The starting design is a nanobody set against L-rhamnose mutarotase from Sphingobacterium. All structures here are computed, and each change in binding is a prediction about the modelled interface, never a measurement.

Target sequence: MDIITRKIGNVQKQHHQIVKRYCLILDLIDEKHLINEYISAHSEKNHWKEIRRGLREIGILEMEIYVYGNRLVMIVETGLDFDWEVAFSKLETLPRQVEWETKMSFFQRTKGERPDEKWLMMDRIFHLYDSEAL

Starting nanobody: QVQLQESGGGLVQPGGSLRLSCAASGSVTDIMMFGWYRQPPGKQREWVATIFGDGTIYYADSVKGRFAISRDNAKNTVYLQMNDLKPEDTAVYYCNARGPDDDSWGQGTQVTVSS

Predicted starting complex, target first:
Amino acid sequence: MDIITRKIGNVQKQHHQIVKRYCLILDLIDEKHLINEYISAHSEKNHWKEIRRGLREIGILEMEIYVYGNRLVMIVETGLDFDWEVAFSKLETLPRQVEWETKMSFFQRTKGERPDEKWLMMDRIFHLYDSEAL
Amino acid sequence: QVQLQESGGGLVQPGGSLRLSCAASGSVTDIMMFGWYRQPPGKQREWVATIFGDGTIYYADSVKGRFAISRDNAKNTVYLQMNDLKPEDTAVYYCNARGPDDDSWGQGTQVTVSS
Repeated sequence: MDIITRKIGNVQKQHHQIVKRYCLILDLIDEKHLINEYISAHSEKNHWKEIRRGLREIGILEMEIYVYGNRLVMIVETGLDFDWEVAFSKLETLPRQVEWETKMSFFQRTKGERPDEKWLMMDRIFHLYDSEAL
Repeated sequence: QVQLQESGGGLVQPGGSLRLSCAASGSVTDIMMFGWYRQPPGKQREWVATIFGDGTIYYADSVKGRFAISRDNAKNTVYLQMNDLKPEDTAVYYCNARGPDDDSWGQGTQVTVSS
């Protein structure tokens, strides 16, 4: 554990196309051992390869999940023509996706059972570049 | 809502064994996870073991190899087999059932390990 928390960024994959970004939030059950198991399940060693393949197949270009305490923030990048609802409906038909979602549900504090009811979309309140720069 | 009733606690000598039971009733679902927690005298409640709806099991380091959690879905009952008991295992043991928006606890059963 660092005595002083340094601000170290995460290297990002370059996609060579204009992307749009989604930022969503979800809380885990606030139990230390459950939070630790959730984090472990998403590690490169333990994550199910079928899940990454499915996410890429539906057109997701990047997905990151960050944790602070029991709160998760998910960042998703896609191409401009990506339709979230259509894509995630297709995702449910791909190998092991429902199985994974069921297992993840044991860790999550949610009021709904659908992905769009679990992960709440956040508002972007600041953007560095104004509309003229784009 | 789920109701939980623990049983099987008692006084046991070091090195002994006990089997705790947790009978669940009410709206028990396949996706619920069940857990055992304990509260030693003068200490905060601590996690012991969890069994997920898919059968996946996790243990606290202090009990690995000595305790075994299991469930009987036909009886809606969760068990904790405790072997090679030590004085530090003395606590009130609680059963927990947890779903997405459900968090139910039993009233607890006393386990005392003393010579």

Residues are numbered sequentially along each chain, without an antibody numbering scheme. The binder's I31 and M33, in CDR1, and F52, in CDR2, rest against the target's F106. M33 and F52 also meet target L34, and F52 reaches F107. Elsewhere in CDR2, D54 forms a salt bridge with target K103, T56 hydrogen-bonds to the same lysine, and Y58 lies against target E37.

From the binder's framework, Y37 touches target E31 and H33, while W47 leans on H33 and hydrogen-bonds to it. In CDR3, R98 lies along target I29 and E31, forming a salt bridge with the latter. Each mutant is built from and compared with the incumbent, the best design so far.

## Mutant 1

Does M33→W improve binding to the target? No, it is predicted to be a regression. The CDR1 methionine fits against target L34 and F106, whereas the tryptophan mutant cannot be placed with confidence. A rigid double ring may be too bulky where a flexible chain fits.

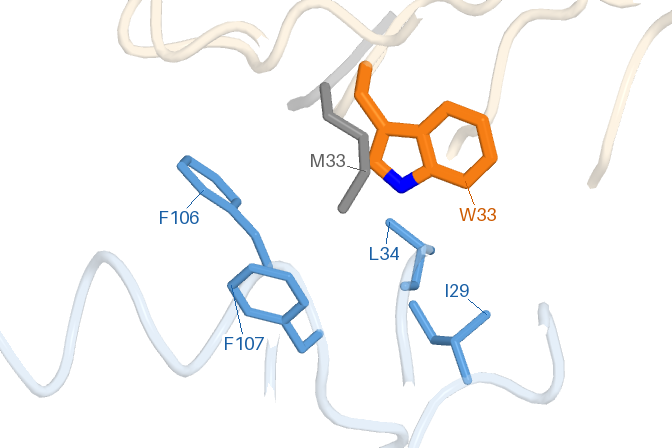
M33→W near target I29, L34, F106 and F107, with the old side chain gray, the new one orange and target residues blue. These views use one predicted model apiece and draw its polar contacts as dashes; the text goes by what most predictions agree on, which may be fewer bonds.

## Mutant 2

What does F52→Y do to binding? It weakens predicted binding. In CDR2, F52 sits among the target's nonpolar L34, F106 and F107. Tyrosine adds only a hydroxyl, yet the docking becomes uncertain, perhaps because that group needs room and a polar partner that this patch does not offer.

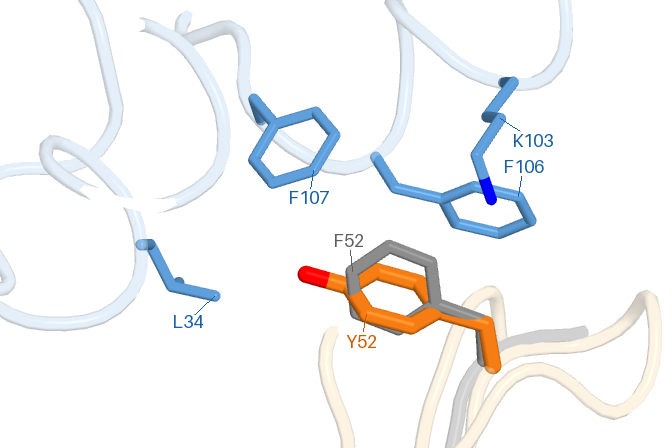
F52→Y laid onto the earlier design's pose, with target L34, K103, F106 and F107.

## Mutant 3

Is binding preserved in the I31→Y/G53→A mutant? No, it is expected to fall. The binder's I31 rests on target F106, which G53 only grazes. Both swaps add bulk near that ring, and no reliable pose emerges to show whether one or both are responsible.

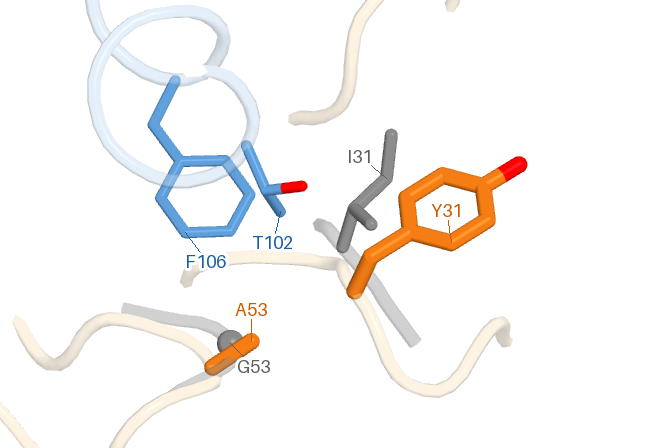
I31→Y/G53→A beside target T102 and F106.

## Mutant 4

Is T56→N/D101→S an improvement? No, the prediction is a step backward. T56 in CDR2 hydrogen-bonds to target K103, while D101 in CDR3 just brushes T110 and K111. The mutant has no dependable placement. Asparagine may present its oxygen less well to K103, or the lost negative charge near K111 may matter.

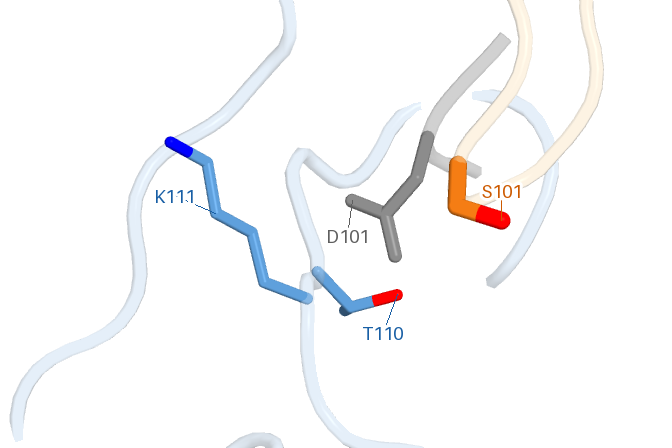
D101→S beside target T110 and K111.

## Mutant 5

How does Y58→F/R98→S affect binding? It weakens it in the model. One swap removes the hydroxyl from the ring lying against target E37. The other removes the arginine that touches I29 and pairs with E31. The complex is left uncertain, and the two losses cannot be separated here.

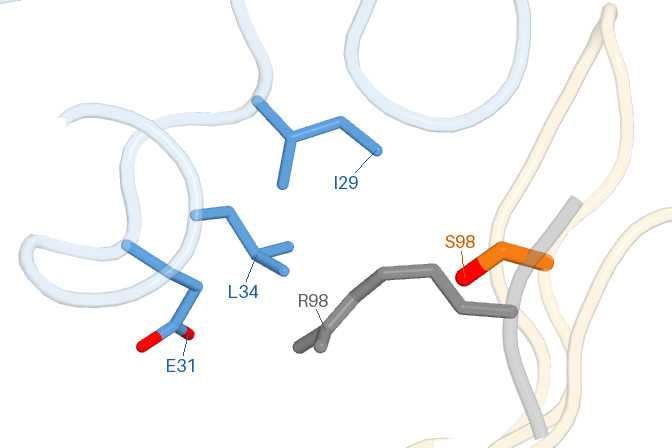
R98→S with target I29, E31 and L34.

## Mutant 6

Does binding survive R98→S alone? It is predicted to drop. Again there is no trustworthy pose, so this swap is enough to do harm without Y58→F. Serine is short and neutral, and presumably can neither reach target I29 nor replace the salt bridge to E31.

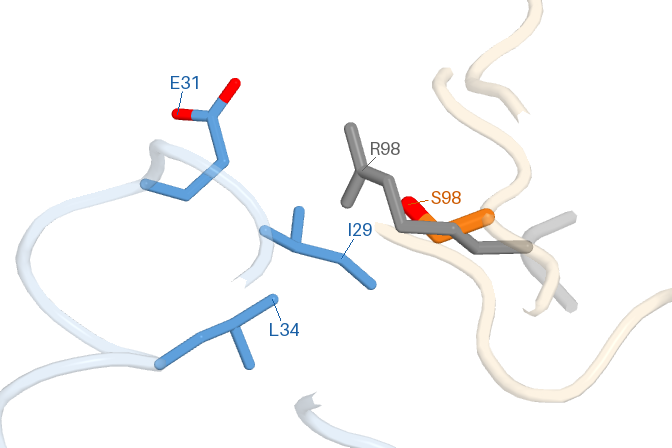
The single swap R98→S near target I29, E31 and L34.

## Mutant 7

Does F52→N/Y58→E make a better binder? No, a poorer one by prediction. Both CDR2 rings give way to polar side chains, and the placement becomes unreliable. Asparagine seems ill suited to the target's greasy L34, F106 and F107, and glutamate could repel target E37. Either might account for the loss.

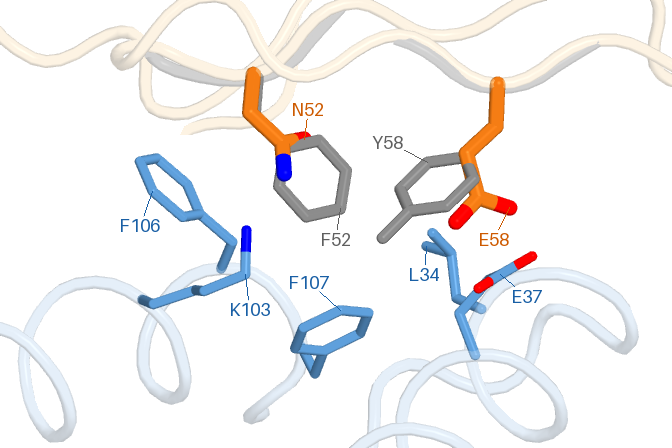
F52→N/Y58→E laid onto the earlier design's pose, with target L34, E37, K103, F106 and F107.

## Mutant 8

What does I31→Y do by itself? It weakens computed binding. Isoleucine touches target F106, but with tyrosine the binder finds no convincing position, possibly because the larger ring crowds that edge. This swap could therefore explain mutant 3, leaving the effect of G53→A open.

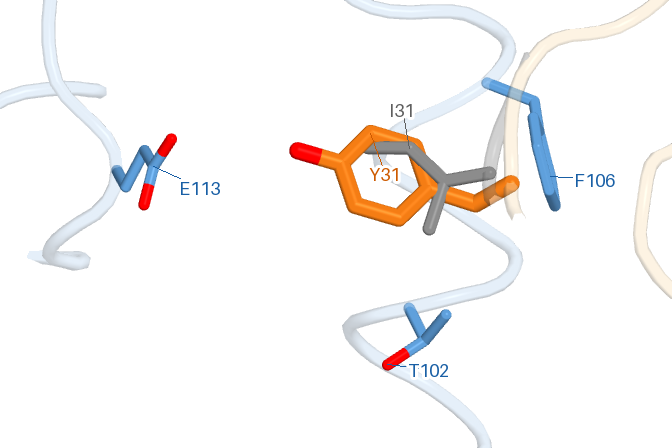
I31→Y laid onto the earlier design's pose, near target T102, F106 and E113.

## Mutant 9

Is binding preserved with T50→S? It is preserved and, in the prediction, improved. The CDR2 threonine only skims target H33, while serine hydrogen-bonds to it. The binder's M32 also comes to rest on target F106. Losing a methyl group may let the hydroxyl turn toward the histidine in this setting. This mutant becomes the incumbent.

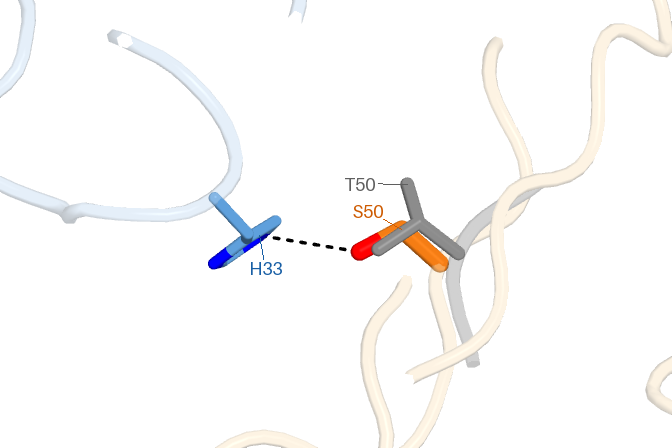
T50→S beside target H33.

## Mutant 10

Does M33→V/Y58→D improve on the incumbent? No, it is a large predicted regression. The binder's M33 reaches target L34 and F106, and Y58 lies against target E37, but the mutant cannot be docked reliably. Valine may be too short, and aspartate brings a negative charge toward another. Neither effect is tested alone.

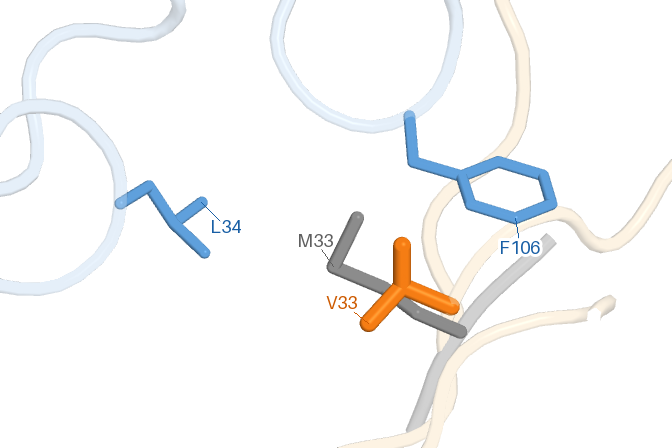
M33→V with target L34 and F106.

## Mutant 11

What does G53→E/D101→E do to binding? It sharply weakens predicted binding. The binder's G53 and D101 make only glancing contact with target F106 and K111, respectively, yet the pose is no longer credible. A long, charged side chain beside F106 is a plausible cause, though the longer acid in CDR3 may contribute.

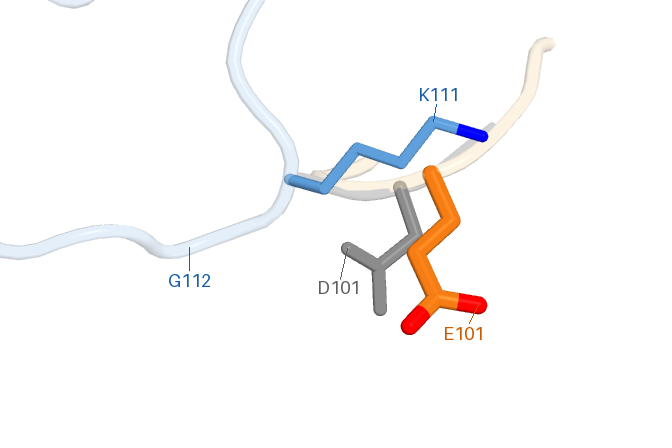
D101→E laid onto the earlier design's pose, near target K111 and G112.

## Mutant 12

Does binding hold up in F34→Y/F52→L? Yes, and it is predicted to improve. Position 34, in the binder's CDR1, has no consistent target contact before or after. L52 keeps target F106 but gives up L34 and F107, while the binder's Y58 now reaches F107.

Leucine stays nonpolar, unlike the tyrosine and asparagine tried there, and its smaller size may let neighbors settle closer. F34→Y could also act indirectly, so the credit stays shared. Both swaps join S50 in the new incumbent.

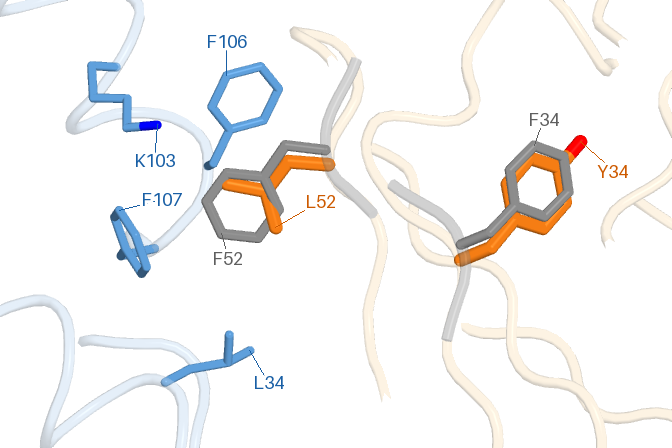
F34→Y/F52→L with target L34, K103, F106 and F107.

## Mutant 13

Is S50→T/G53→A an improvement? Yes, a large one in the prediction. The restored threonine keeps serine's hydrogen bond to target H33, a bond it lacks in the starting design. A53 presses against target F106, which glycine only grazes.

Alanine's methyl plausibly fills a small gap, though neither swap is isolated. Which residue suits position 50 seems to depend on its surroundings. This mutant takes over as incumbent, carrying Y34 and L52 forward.

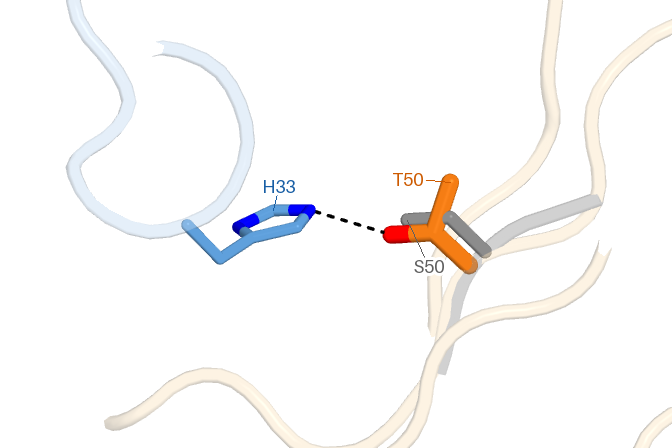
S50→T beside target H33.

## Mutant 14

How does R98→L/D101→T change binding? It greatly weakens it in the model. R98 touches target I29 and pairs with E31, while D101 lightly brushes K111 and G112. With both CDR3 charges gone, the placement is doubtful. Leucine might suit I29 but cannot form a salt bridge, a likely cost given mutant 6, although D101→T may add to it.

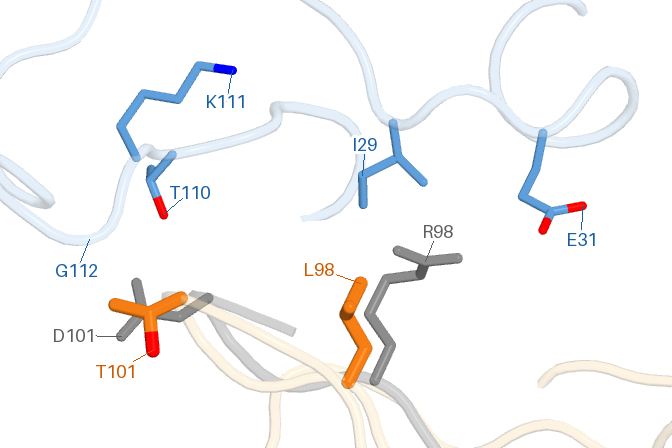
R98→L/D101→T with target I29, E31, T110, K111 and G112.

## Mutant 15

Is binding retained with Y58→G? No, it is predicted to fall steeply. In the incumbent, this CDR2 ring spans target E37 and F107. Glycine removes the whole side chain and may loosen the backbone, and no firm pose remains. The single swap suggests that the ring is an important support.

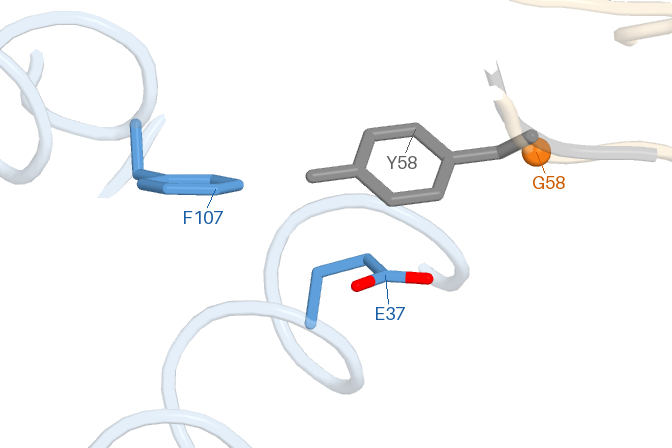
Y58→G with target E37 and F107.

## Mutant 16

Does M32→L/D54→A bind better? No, it is expected to bind far worse. The binder's M32 and D54 both lie against target F106, and D54 also forms the salt bridge to K103. The mutant's position is unresolved. Losing the charge pair is a likely reason, but branched leucine may also fit less well than methionine.

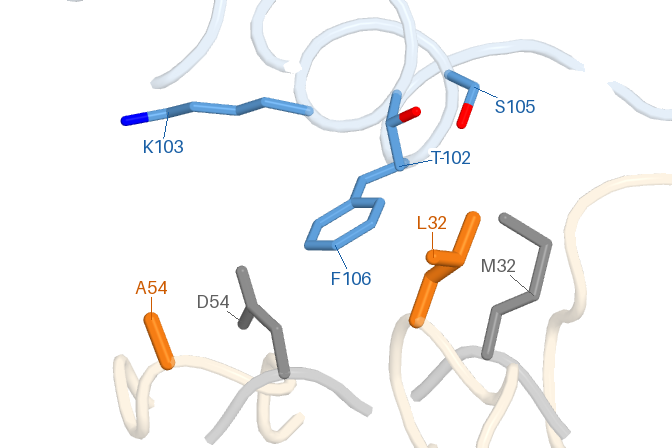
M32→L/D54→A with target T102, K103, S105 and F106.

## Mutant 17

What does A53→G/R98→G do to binding? It weakens predicted binding severely. The binder adopts a different pose, in which position 53 loses target F106 and has no lasting contact. G98 has left I29 and E31 and merely skims target R109. Removing supports in both CDR2 and CDR3 probably lets the binder shift, though their shares are unknown.

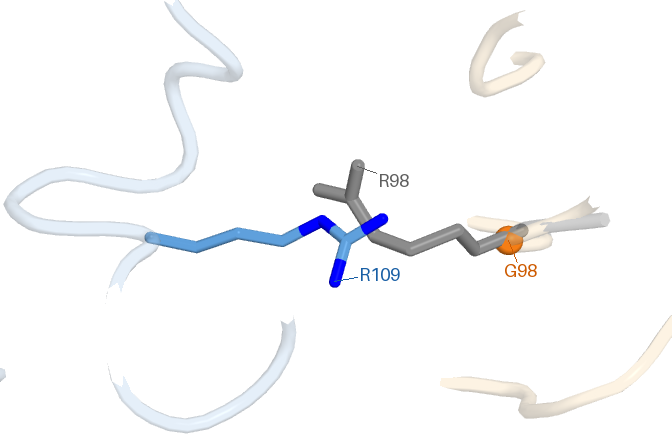
R98→G near target R109, with the old binder laid onto the new pose.

## Mutant 18

Is binding preserved in R98→Q/D101→E? No, the model has it much reduced. Q98 still touches target I29, but the salt bridge to E31 is gone, and the binder's D103 now sits close to that like-charged glutamate. E101 brushes target R109 and T110 in place of K111 and G112. Contact with I29 apparently cannot make up for the missing positive charge, although D101→E may share the blame.

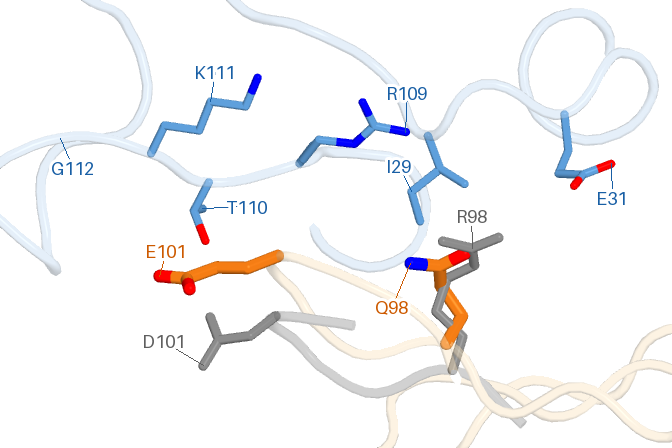
R98→Q/D101→E with target I29, E31, R109, T110, K111 and G112.

## The best design and its interface

The best design is mutant 13, which has a confidently modelled interface and is predicted to bind far better than the start. Its net swaps are F34→Y/F52→L/G53→A, with position 50 back at threonine.

Final nanobody: QVQLQESGGGLVQPGGSLRLSCAASGSVTDIMMYGWYRQPPGKQREWVATILADGTIYYADSVKGRFAISRDNAKNTVYLQMNDLKPEDTAVYYCNARGPDDDSWGQGTQVTVSS

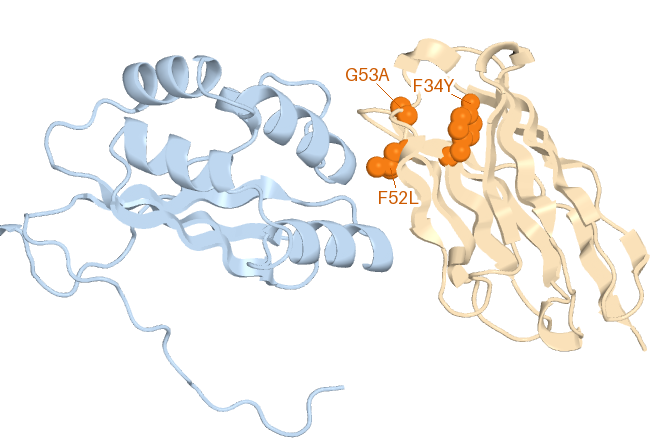
The whole final complex, with the target pale blue, the binder pale orange and side chains that differ from the start as orange spheres.

The predictions favor close, mostly nonpolar packing around the target's helical F106, supplied by the binder's M32, M33, L52 and A53, with M33 also covering target L34. Leucine at 52 and alanine at 53 are favored in combination with their partner swaps, and the binder's Y34 has no evident contact role. Position 58 appears to need a ring, with tyrosine spanning target E37 and F107.

Around this patch, the predictions favor matched charges and hydrogen bonds. Target E31 takes a salt bridge from R98 and a hydrogen bond from the binder's Y37. Target K103 pairs with D54 and hydrogen-bonds to T56. Target H33 bonds to W47 and to a small hydroxyl side chain at 50.

The clearest things to avoid, each tested alone, are tyrosine at binder position 31 or 52, tryptophan at 33, glycine at 58 and serine at 98. Every mutant lacking R98 fares worse in the predictions. On the less direct evidence of paired swaps, they also disfavor acids at 53 or 58 and the loss of the acid at 54.